The target was the bacterial outer membrane lipoprotein carrier protein LolA.

Target sequence: MISVLLAVLLLVSIKQADPNQKYLDYLSNSLVNHNGVRMEIKWSQIDGDRVWSQIGIIELIGKKRFFLDTDQQSIKIDSNLIVTYYKSEDGKIIYDTLIEGSYDVFDFLSGDFSGFIITNSTANRESIQLDYYMDALNIMGKIWIKQKLYEPIKFTIGINPERKEQYIEVDIISYTPISDIPLFNSFNPKAEEVIDLRE

Starting binder: KVFNFRTFFKFNLPYPKEFAEGFDEMVEAVKKSDDEETFRLFKKWFLNYLNKQFGKETVKRMGFTDEIYRKYFRFFVAVYK

A model of the two together, with the target as the first chain:
């Protein structure tokens, strides 16, 4: 009885495998199969010839455990708590809570792709390009992952479906599993102005 | 489904103001007051910004309530006041 049931489960799994789904599974494993990851990123907002960019460090520690550090601000998310530190001359710390169901552009980096529909994949020697659509958010774009290790290289987010020249691009400049004390843990900002918006 | 711009970077737009048209005026307004009139101005301005960035259909799917606009307003005031 156990052997027959196990064989049936194996057959169902093998027959239902989607080739494009395997790439999402590989990417998800590269993002979550360790004690956290530190990434150097370049974030760009693009509208035709107009480009605005920032560079920063992201640490993804776990589900809803995230740290972003740029020269202008730091953001720590720990469950429903958000701590924002603005690095102006006197500094400002804002405590807040997540709005339930809110979208964060870095949710892609959490490794949960359950709402993604891959519409095409294109592979070359160095990378695999996945074209995706998220119907619930009316978002489409592309994800690039490396061959072999399937770690993320870049992704784009088409935030306005009526204007294809307008999108967000995130370049993953470096990707390093965390083996030291995370910036997430050592973040303890000081500022003259502290504002608490928590209920 | 709701976008939460509080987890994005601060609006630092090094390019043309049509993405954030009226931003400087809105910052000056919240420095003067955070009353109900200022909230109404913020909501109108923010909705226009959202429509330009995401398109009207996507903004409709966001389904922002007054409660959500007030959370963004409180955050905007906290940042710029």
């Amino acid at each position: 009885m156990i052997s027959v049931l196990l064989a049936v489960l194996l057959l169902v799994s093998i027959k239902q495998a989607d080739p494009n789904q395997k790439y999402l599974d590989y990417l998800s494993n590269s993002l979550v199969n360790h004690n956290g990851v530190r990434m150097e990123i370049k974030w760009s907002q693009i509208d035709g010839d107009r480009v605005w960019s920032q560079i920063g460090i992201i640490e993804l520690i776990g589900k809803k455990r995230f740290f972003l550090d740029t020269d202008q601000q730091s953001i720590k998310i720990d469950s429903n708590l958000i701590v924002t530190y603005y690095k102006s001359e006197d500094g400002k710390i804002i405590y807040d809570t997540l709005i339930e169901g809110s979208y964060d552009v870095f949710d892609f980096l959490s490794g949960d792709f359950s709402g993604f529909i891959i519409t095409n994949s294109t592979a070359n020697r160095e990378s695999i390009q996945l074209d995706y659509y998220m119907d619930a958010l009316n978002i489409m774009g592309k994800i690039w992952i490396k061959q072999k290790l399937y770690e993320p290289i870049k992704f784009t987010i088409g935030i306005n479906p009526e204007r294809k020249e307008q999108y967000i691009e995130v370049d993953i400049i470096s990707y390093t599993p965390i083996s030291d004390i995370p910036l997430f843990n050592s973040f303890n900002p000081k500022a003259e102005e502290v504002i608490d918006l928590r209920e | 489904k709701v976008f939460n711009f509080r987890t994005f970077f601060k609006f630092n737009l090094p390019y043309p103001k049509e993405f954030a048209e009226g931003f400087d005026e809105m910052v000056e307004a919240v420095k003067k007051s955070d009353d109900e009139e200022t909230f109404r101005l913020f909501k109108k301005w923010f909705l226009n910004y959202l429509n330009k960035q995401f398109g009207k259909e996507t903004v409709k799917r966001m389904g922002f309530t007054d409660e959500i606009y007030r959370k963004y307003f409180r955050f905007f005031v906290a940042v710029y006041k």

All structures and outcomes described here were predicted by computation, and none was checked by experiment.

## Candidate 1

The first swap put glutamate in place of the binder's Ala78, a fifth-helix residue that lay against target Ile195 and Leu197 and hydrogen-bonded through its backbone to Lys92. With this swap, the binder was predicted to bind worse, so the start remained the best design so far. Glu78 lost the Leu197 contact and sat near target Glu193, where like charges probably repelled.

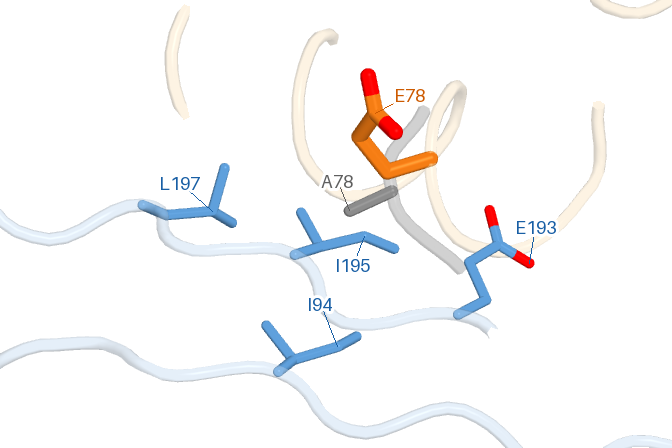
Glutamate (orange) in place of Ala78 (gray), with target Glu193, Ile195 and Leu197 (blue). Each close-up shows one of several predicted models, with close polar atoms joined by dashes; the text counts only contacts that most of the models share.

## Candidate 2

Arginine replaced first-helix Phe8, which rested on target Trp43 and Val105, and valine replaced Arg74, which grazed Leu197. For this pair, predicted binding was lower, and both were dropped. Val74 settled against Leu197, but Arg8 found no lasting partner, suggesting that lost hydrophobic packing was the cost.

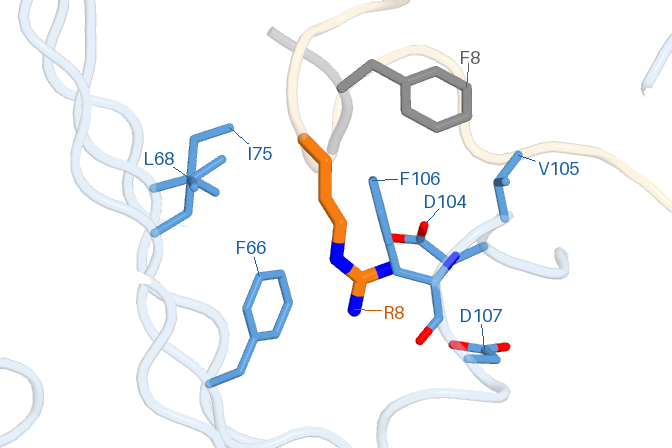
Arginine in place of Phe8, with target Asp104, Val105 and Phe106.

## Candidate 3

Asparagine took the place of fourth-helix Thr58, which hydrogen-bonded to target Asn138. The swap produced essentially unaltered predicted binding and was not kept. Asn58 bonded to the target backbone at Leu137 and touched Asn138 and Pro161, apparently an even trade.

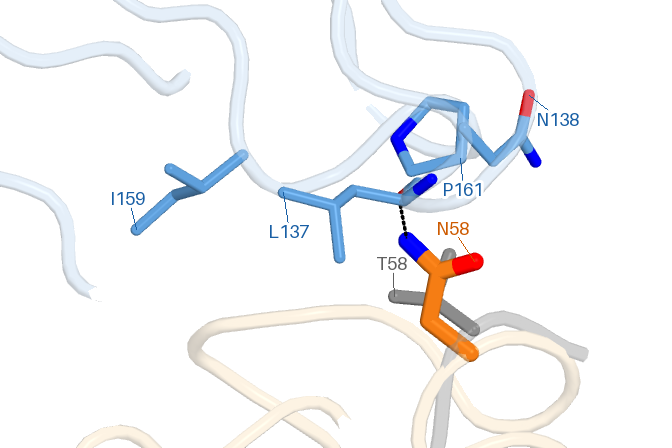
Asparagine in place of Thr58, with target Leu137, Asn138 and Pro161.

## Candidate 4

Threonine replaced Tyr15, which leaned on target Trp52, and glutamine replaced Gly55, a loop residue brushing Asn160. With both in place, the binder was expected to bind about as well, and neither was retained. Thr15 still met Trp52, while Gln55 hydrogen-bonded to target Asn138 and Glu162. Neighbouring binder residues lost hydrogen bonds, perhaps cancelling that gain.

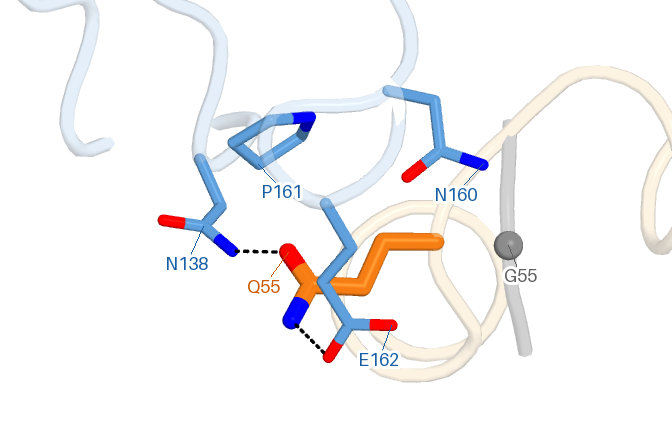
Glutamine in place of Gly55, with target Asn138, Pro161 and Glu162.

## Candidate 5

The first helix received isoleucine in place of Phe9 and tyrosines in place of Pro14 and Pro16. Of these, only Pro14 had reached the target, skimming Trp52. For this set, computed binding was steady, and the swaps were set aside. Tyr14 met target Gln72, Gln73 and Tyr86, but losses elsewhere, including binder Arg6's salt bridge, may have offset this.

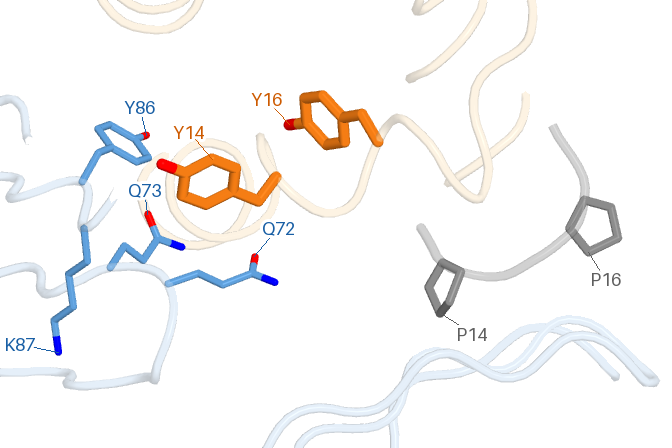
Tyrosines in place of Pro14 and Pro16, the old binder overlaid on the new pose, with target Gln72, Gln73 and Tyr86.

## Candidate 6

Asparagine stood in place of Ala78, the neighbour of target Lys92, Ile195 and Leu197. The swap produced weaker predicted binding, so alanine stayed. Asn78 held only the Ile195 contact. Since a neutral amide also fared poorly, size or polarity probably mattered here, beyond charge alone.

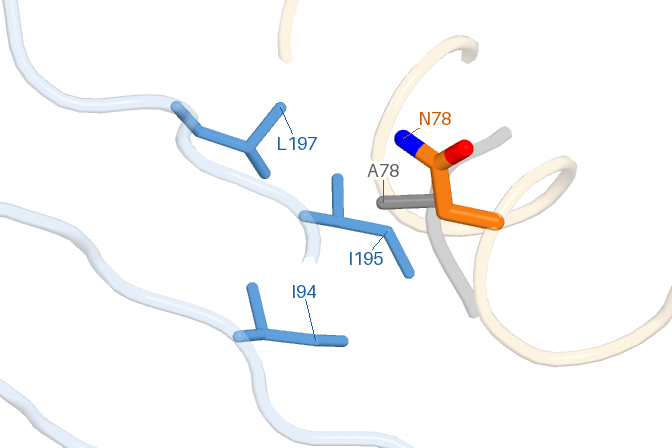
Asparagine in place of Ala78, with target Ile94, Ile195 and Leu197.

## Candidate 7

This candidate carried arginine in place of Pro14, near target Trp52; valine in place of Arg61, which bonded to Asp135's backbone; and leucine in place of Ala78, beside Ile195 and Leu197. With these swaps, the binder was predicted to bind far worse, and all were discarded.

Arg14 reached target Gln72, and Val61 lost the Asp135 bond. Leu78 kept its hydrophobic neighbours but lost the backbone bond to target Lys92. That fitted a need for a small residue at 78, although no swap could be blamed alone.

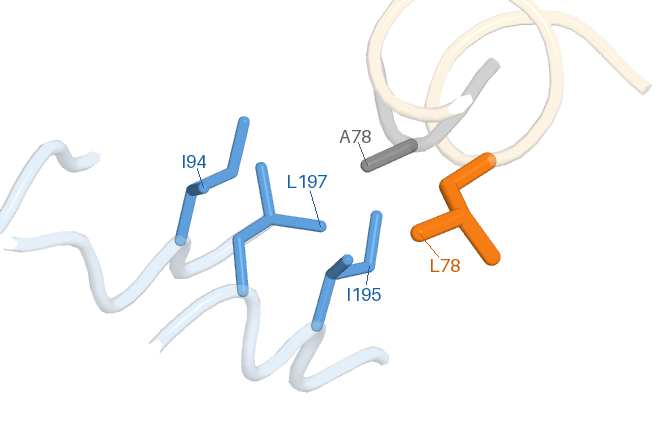
Leucine in place of Ala78, with target Ile94, Ile195 and Leu197.

## Candidate 8

Tyrosine went in place of first-helix Arg6, which formed a salt bridge with target Asp96 and touched Ile99. For this swap, predicted binding was higher, making it the best design so far. Tyr6 hydrogen-bonded to Asp96, packed against Ile82 as well as Ile99, and bonded through its backbone to target Asp104. A ring tipped with a hydroxyl probably served both the isoleucines and the acid.

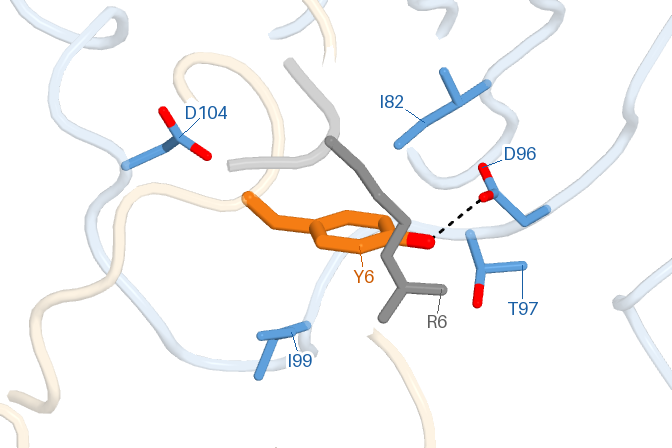
Tyrosine in place of Arg6, with target Ile82, Asp96, Ile99 and Asp104.

## Candidate 9

In the Tyr6 design, alanine replaced Gly55, at the fringe of target Asn160 and Glu162. This left modelled binding about the same, and glycine stayed. Ala55 also made only glancing contact, so its methyl group seemingly had little to grip.

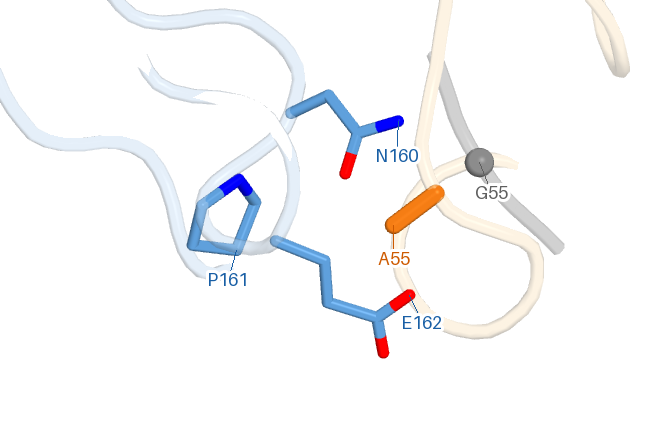
Alanine in place of Gly55, with target Asn160, Pro161 and Glu162.

## Candidate 10

Isoleucine replaced Thr7, which touched target Ile77 and Phe106 and hydrogen-bonded to Asp104. Tyrosine replaced Phe19, which lay against target Gln45, Asp47 and Trp52. With both in place, the binder was predicted to bind better and became the best design so far.

Ile7 gave up the side-chain bond to Asp104, kept the backbone one and added target Ile82, while Tyr19 retained Asp47 and Trp52. Fuller hydrophobic packing at position 7 was a plausible cause, though neither swap was tested alone.

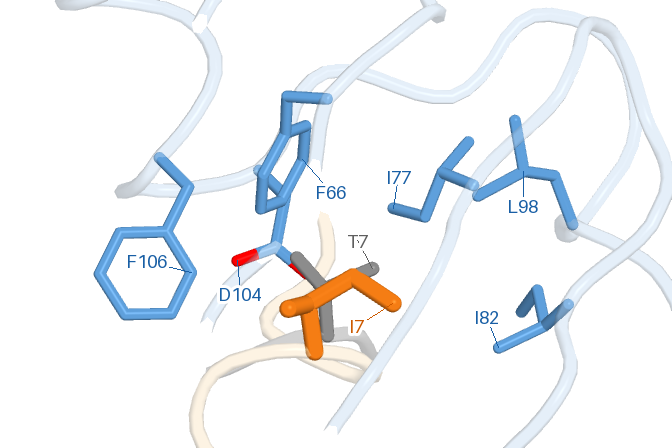
Isoleucine in place of Thr7, with target Ile77, Ile82, Asp104 and Phe106.

## Candidate 11

Isoleucine replaced Pro16, which touched target Trp52, and valine replaced Thr38, which had no stable target contact. Histidine replaced fifth-helix Phe75, which covered target Thr84, Tyr86, Ile94 and Leu197. For the trio, computed binding was higher, and all were carried forward.

Neither Ile16 nor Val38 engaged the target. His75 still met Tyr86 and Ile94 and now hydrogen-bonded to Tyr86. That bond may have helped, but so may changes within the binder.

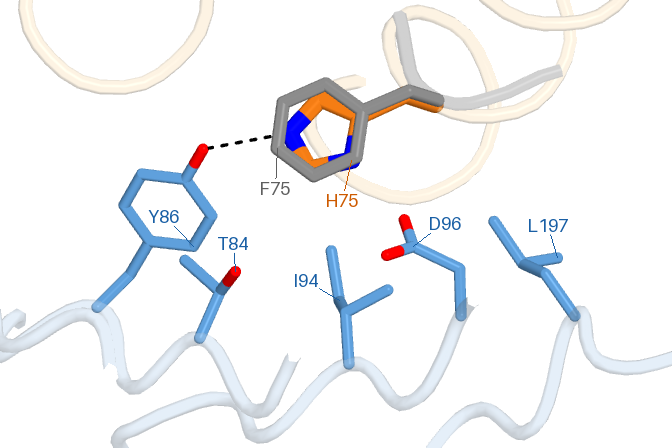
Histidine in place of Phe75, with target Thr84, Tyr86, Ile94 and Leu197.

## Candidate 12

Threonine replaced Asn12, which hydrogen-bonded to target Gln45, and tyrosine replaced His75, the partner of Tyr86. The pair produced little change in predicted binding and was not adopted. Both hydrogen bonds disappeared, perhaps balanced by Thr12 meeting target Trp43 and Tyr75 meeting Leu197.

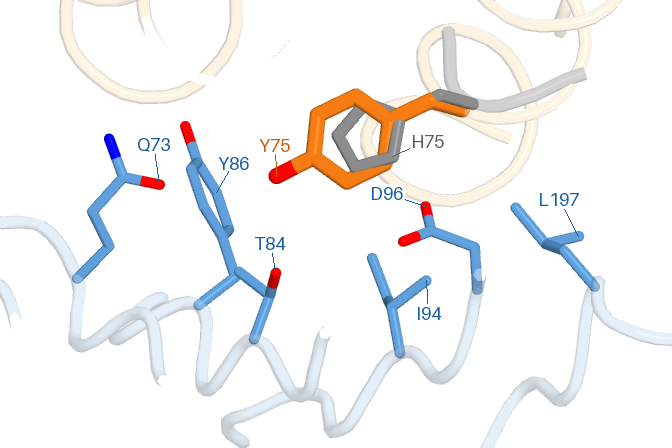
Tyrosine in place of His75, with target Tyr86, Ile94 and Leu197.

## Candidate 13

Valine replaced Phe3, a loop residue against target Tyr103, Met134, Ala136 and Leu137. Glutamate replaced Phe8, on target Trp43, Val105 and Ile168, and methionine replaced Gln53, beside Ile159 and Gln166. With these in place, the binder was expected to bind much the same, and none was kept.

Each new residue held some of the old contacts. Unlike the earlier Arg8, Glu8 stayed against Trp43 and Val105, so preserving that packing may have mattered more than having a ring.

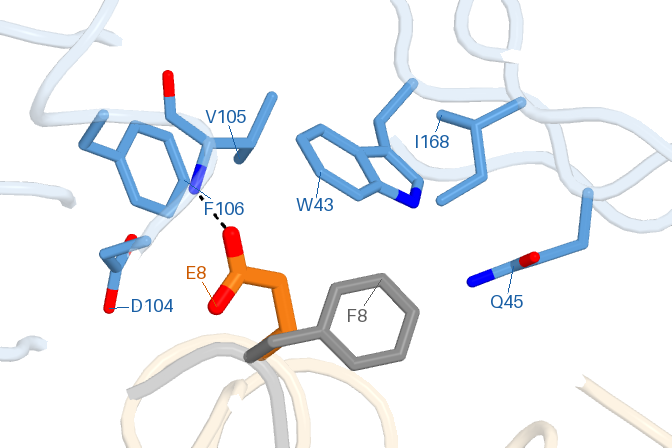
Glutamate in place of Phe8, with target Trp43, Val105 and Ile168.

## Candidate 14

Glutamine replaced third-helix Phe54, which rested on target Ile159, and threonine replaced Arg61, which engaged Asp135 and Leu137. For these swaps, modelled binding held steady, and neither was retained. Both new side chains only skimmed the target. Either the old contacts contributed little, or new hydrogen bonds from binder Gln53 may have compensated.

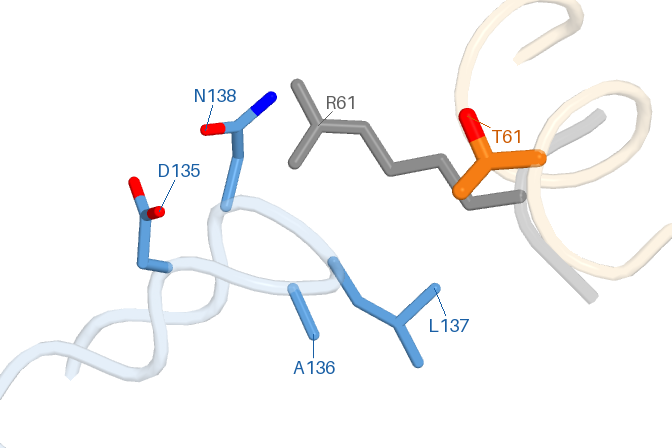
Threonine in place of Arg61, with target Asp135, Ala136 and Leu137.

## Candidate 15

Aspartate took the place of fifth-helix Val79, which lay on target Tyr86 and bonded through its backbone to Lys92. The swap produced weaker predicted binding and was dropped. Asp79 kept those contacts and hydrogen-bonded to Tyr86, but binder Leu13 and His75 both lost hold of that tyrosine. The carboxylate probably disturbed the packing around it.

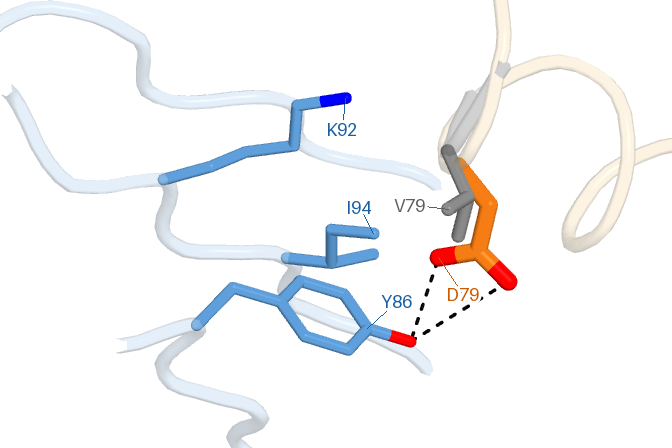
Aspartate in place of Val79, with target Tyr86, Lys92 and Ile94.

## Candidate 16

Valine replaced Tyr15, which touched target Gln45 and Trp52 and hydrogen-bonded to Arg50. Asparagine replaced Gly55, near target Asn160, and glutamate replaced Val79, on Tyr86. With these swaps, the binder was predicted to bind worse, and all were discarded.

Val15 lost the Arg50 bond, Asn55 met target Pro161, and Glu79 hydrogen-bonded to Tyr86. The resemblance to Asp79 cast suspicion on the acid, without isolating it.

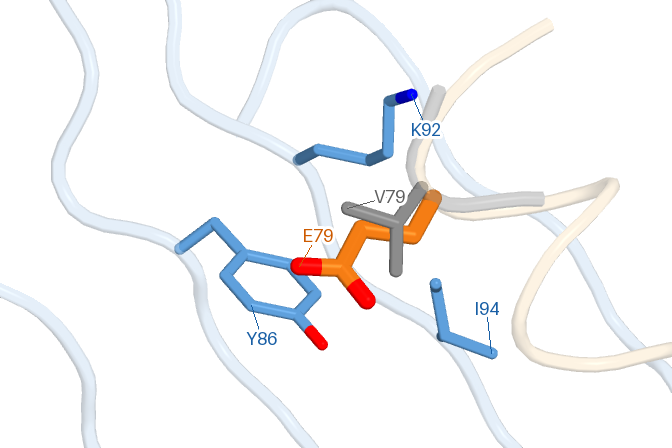
Glutamate in place of Val79, with target Tyr86, Lys92 and Ile94.

## Candidate 17

Tyrosine replaced first-helix Phe11, which sat among target Trp43, Gln54, Leu68, Thr70 and Phe106. Phenylalanine replaced Tyr15, beside target Gln45, Arg50 and Trp52, and leucine replaced Val79, on Tyr86. For this set, predicted binding was higher, and all were kept.

Tyr11 preserved most of the packing and gained a backbone hydrogen bond with Gln54. Phe15 shed the Arg50 bond, and Leu79 kept valine's partners. A larger nonpolar residue may have suited Tyr86, but the contacts did not clearly explain the gain.

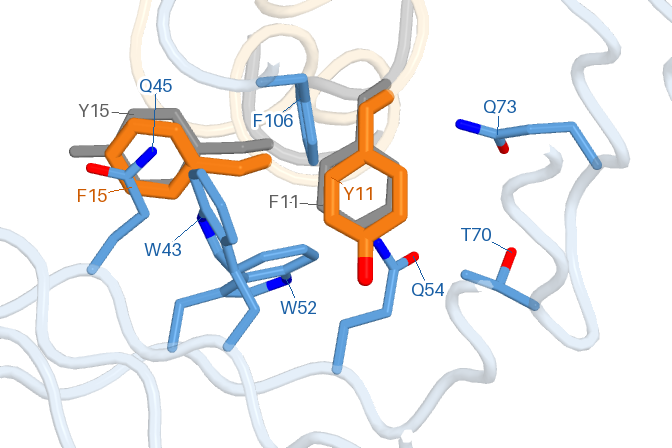
Tyrosine in place of Phe11 and phenylalanine in place of Tyr15, with target Trp43, Gln45, Trp52 and Gln54.

## What the predictions favored

Candidate 17 was the best design overall, predicted to bind far better than the start. It had acquired Tyr6, Ile7, Tyr11, Phe15, Ile16, Tyr19, Val38, His75 and Leu79.

Final binder: KVFNFYIFFKYNLPFIKEYAEGFDEMVEAVKKSDDEEVFRLFKKWFLNYLNKQFGKETVKRMGFTDEIYRKYFRHFVALYK

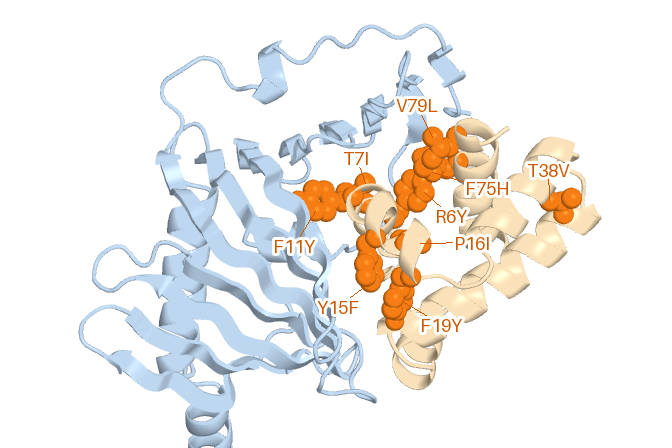
The final complex, with the target pale blue, the binder pale orange and the side chains that differ from the start as orange spheres.

The predictions favored a first helix that offered aromatic and nonpolar side chains to LolA's strands and nearby Val105 and Phe106. The clearest case was tyrosine at binder position 6, serving both target Ile82 and Asp96. Isoleucine at 7 and rings at 11, 15 and 19 belonged to favored combinations, while position 8 seemed to need a side chain that stayed on target Trp43 and Val105.

In the fifth helix, the predictions favored small alanine at 78, a nonpolar residue at 79, and a ring at 75, where histidine could bond to target Tyr86. Swaps across binder positions 53 to 61 brought no evident gain. The choices to avoid were larger or polar residues at 78, acids at 79 and probably arginine at 8, along with new hydrogen bonds bought at the expense of surrounding packing.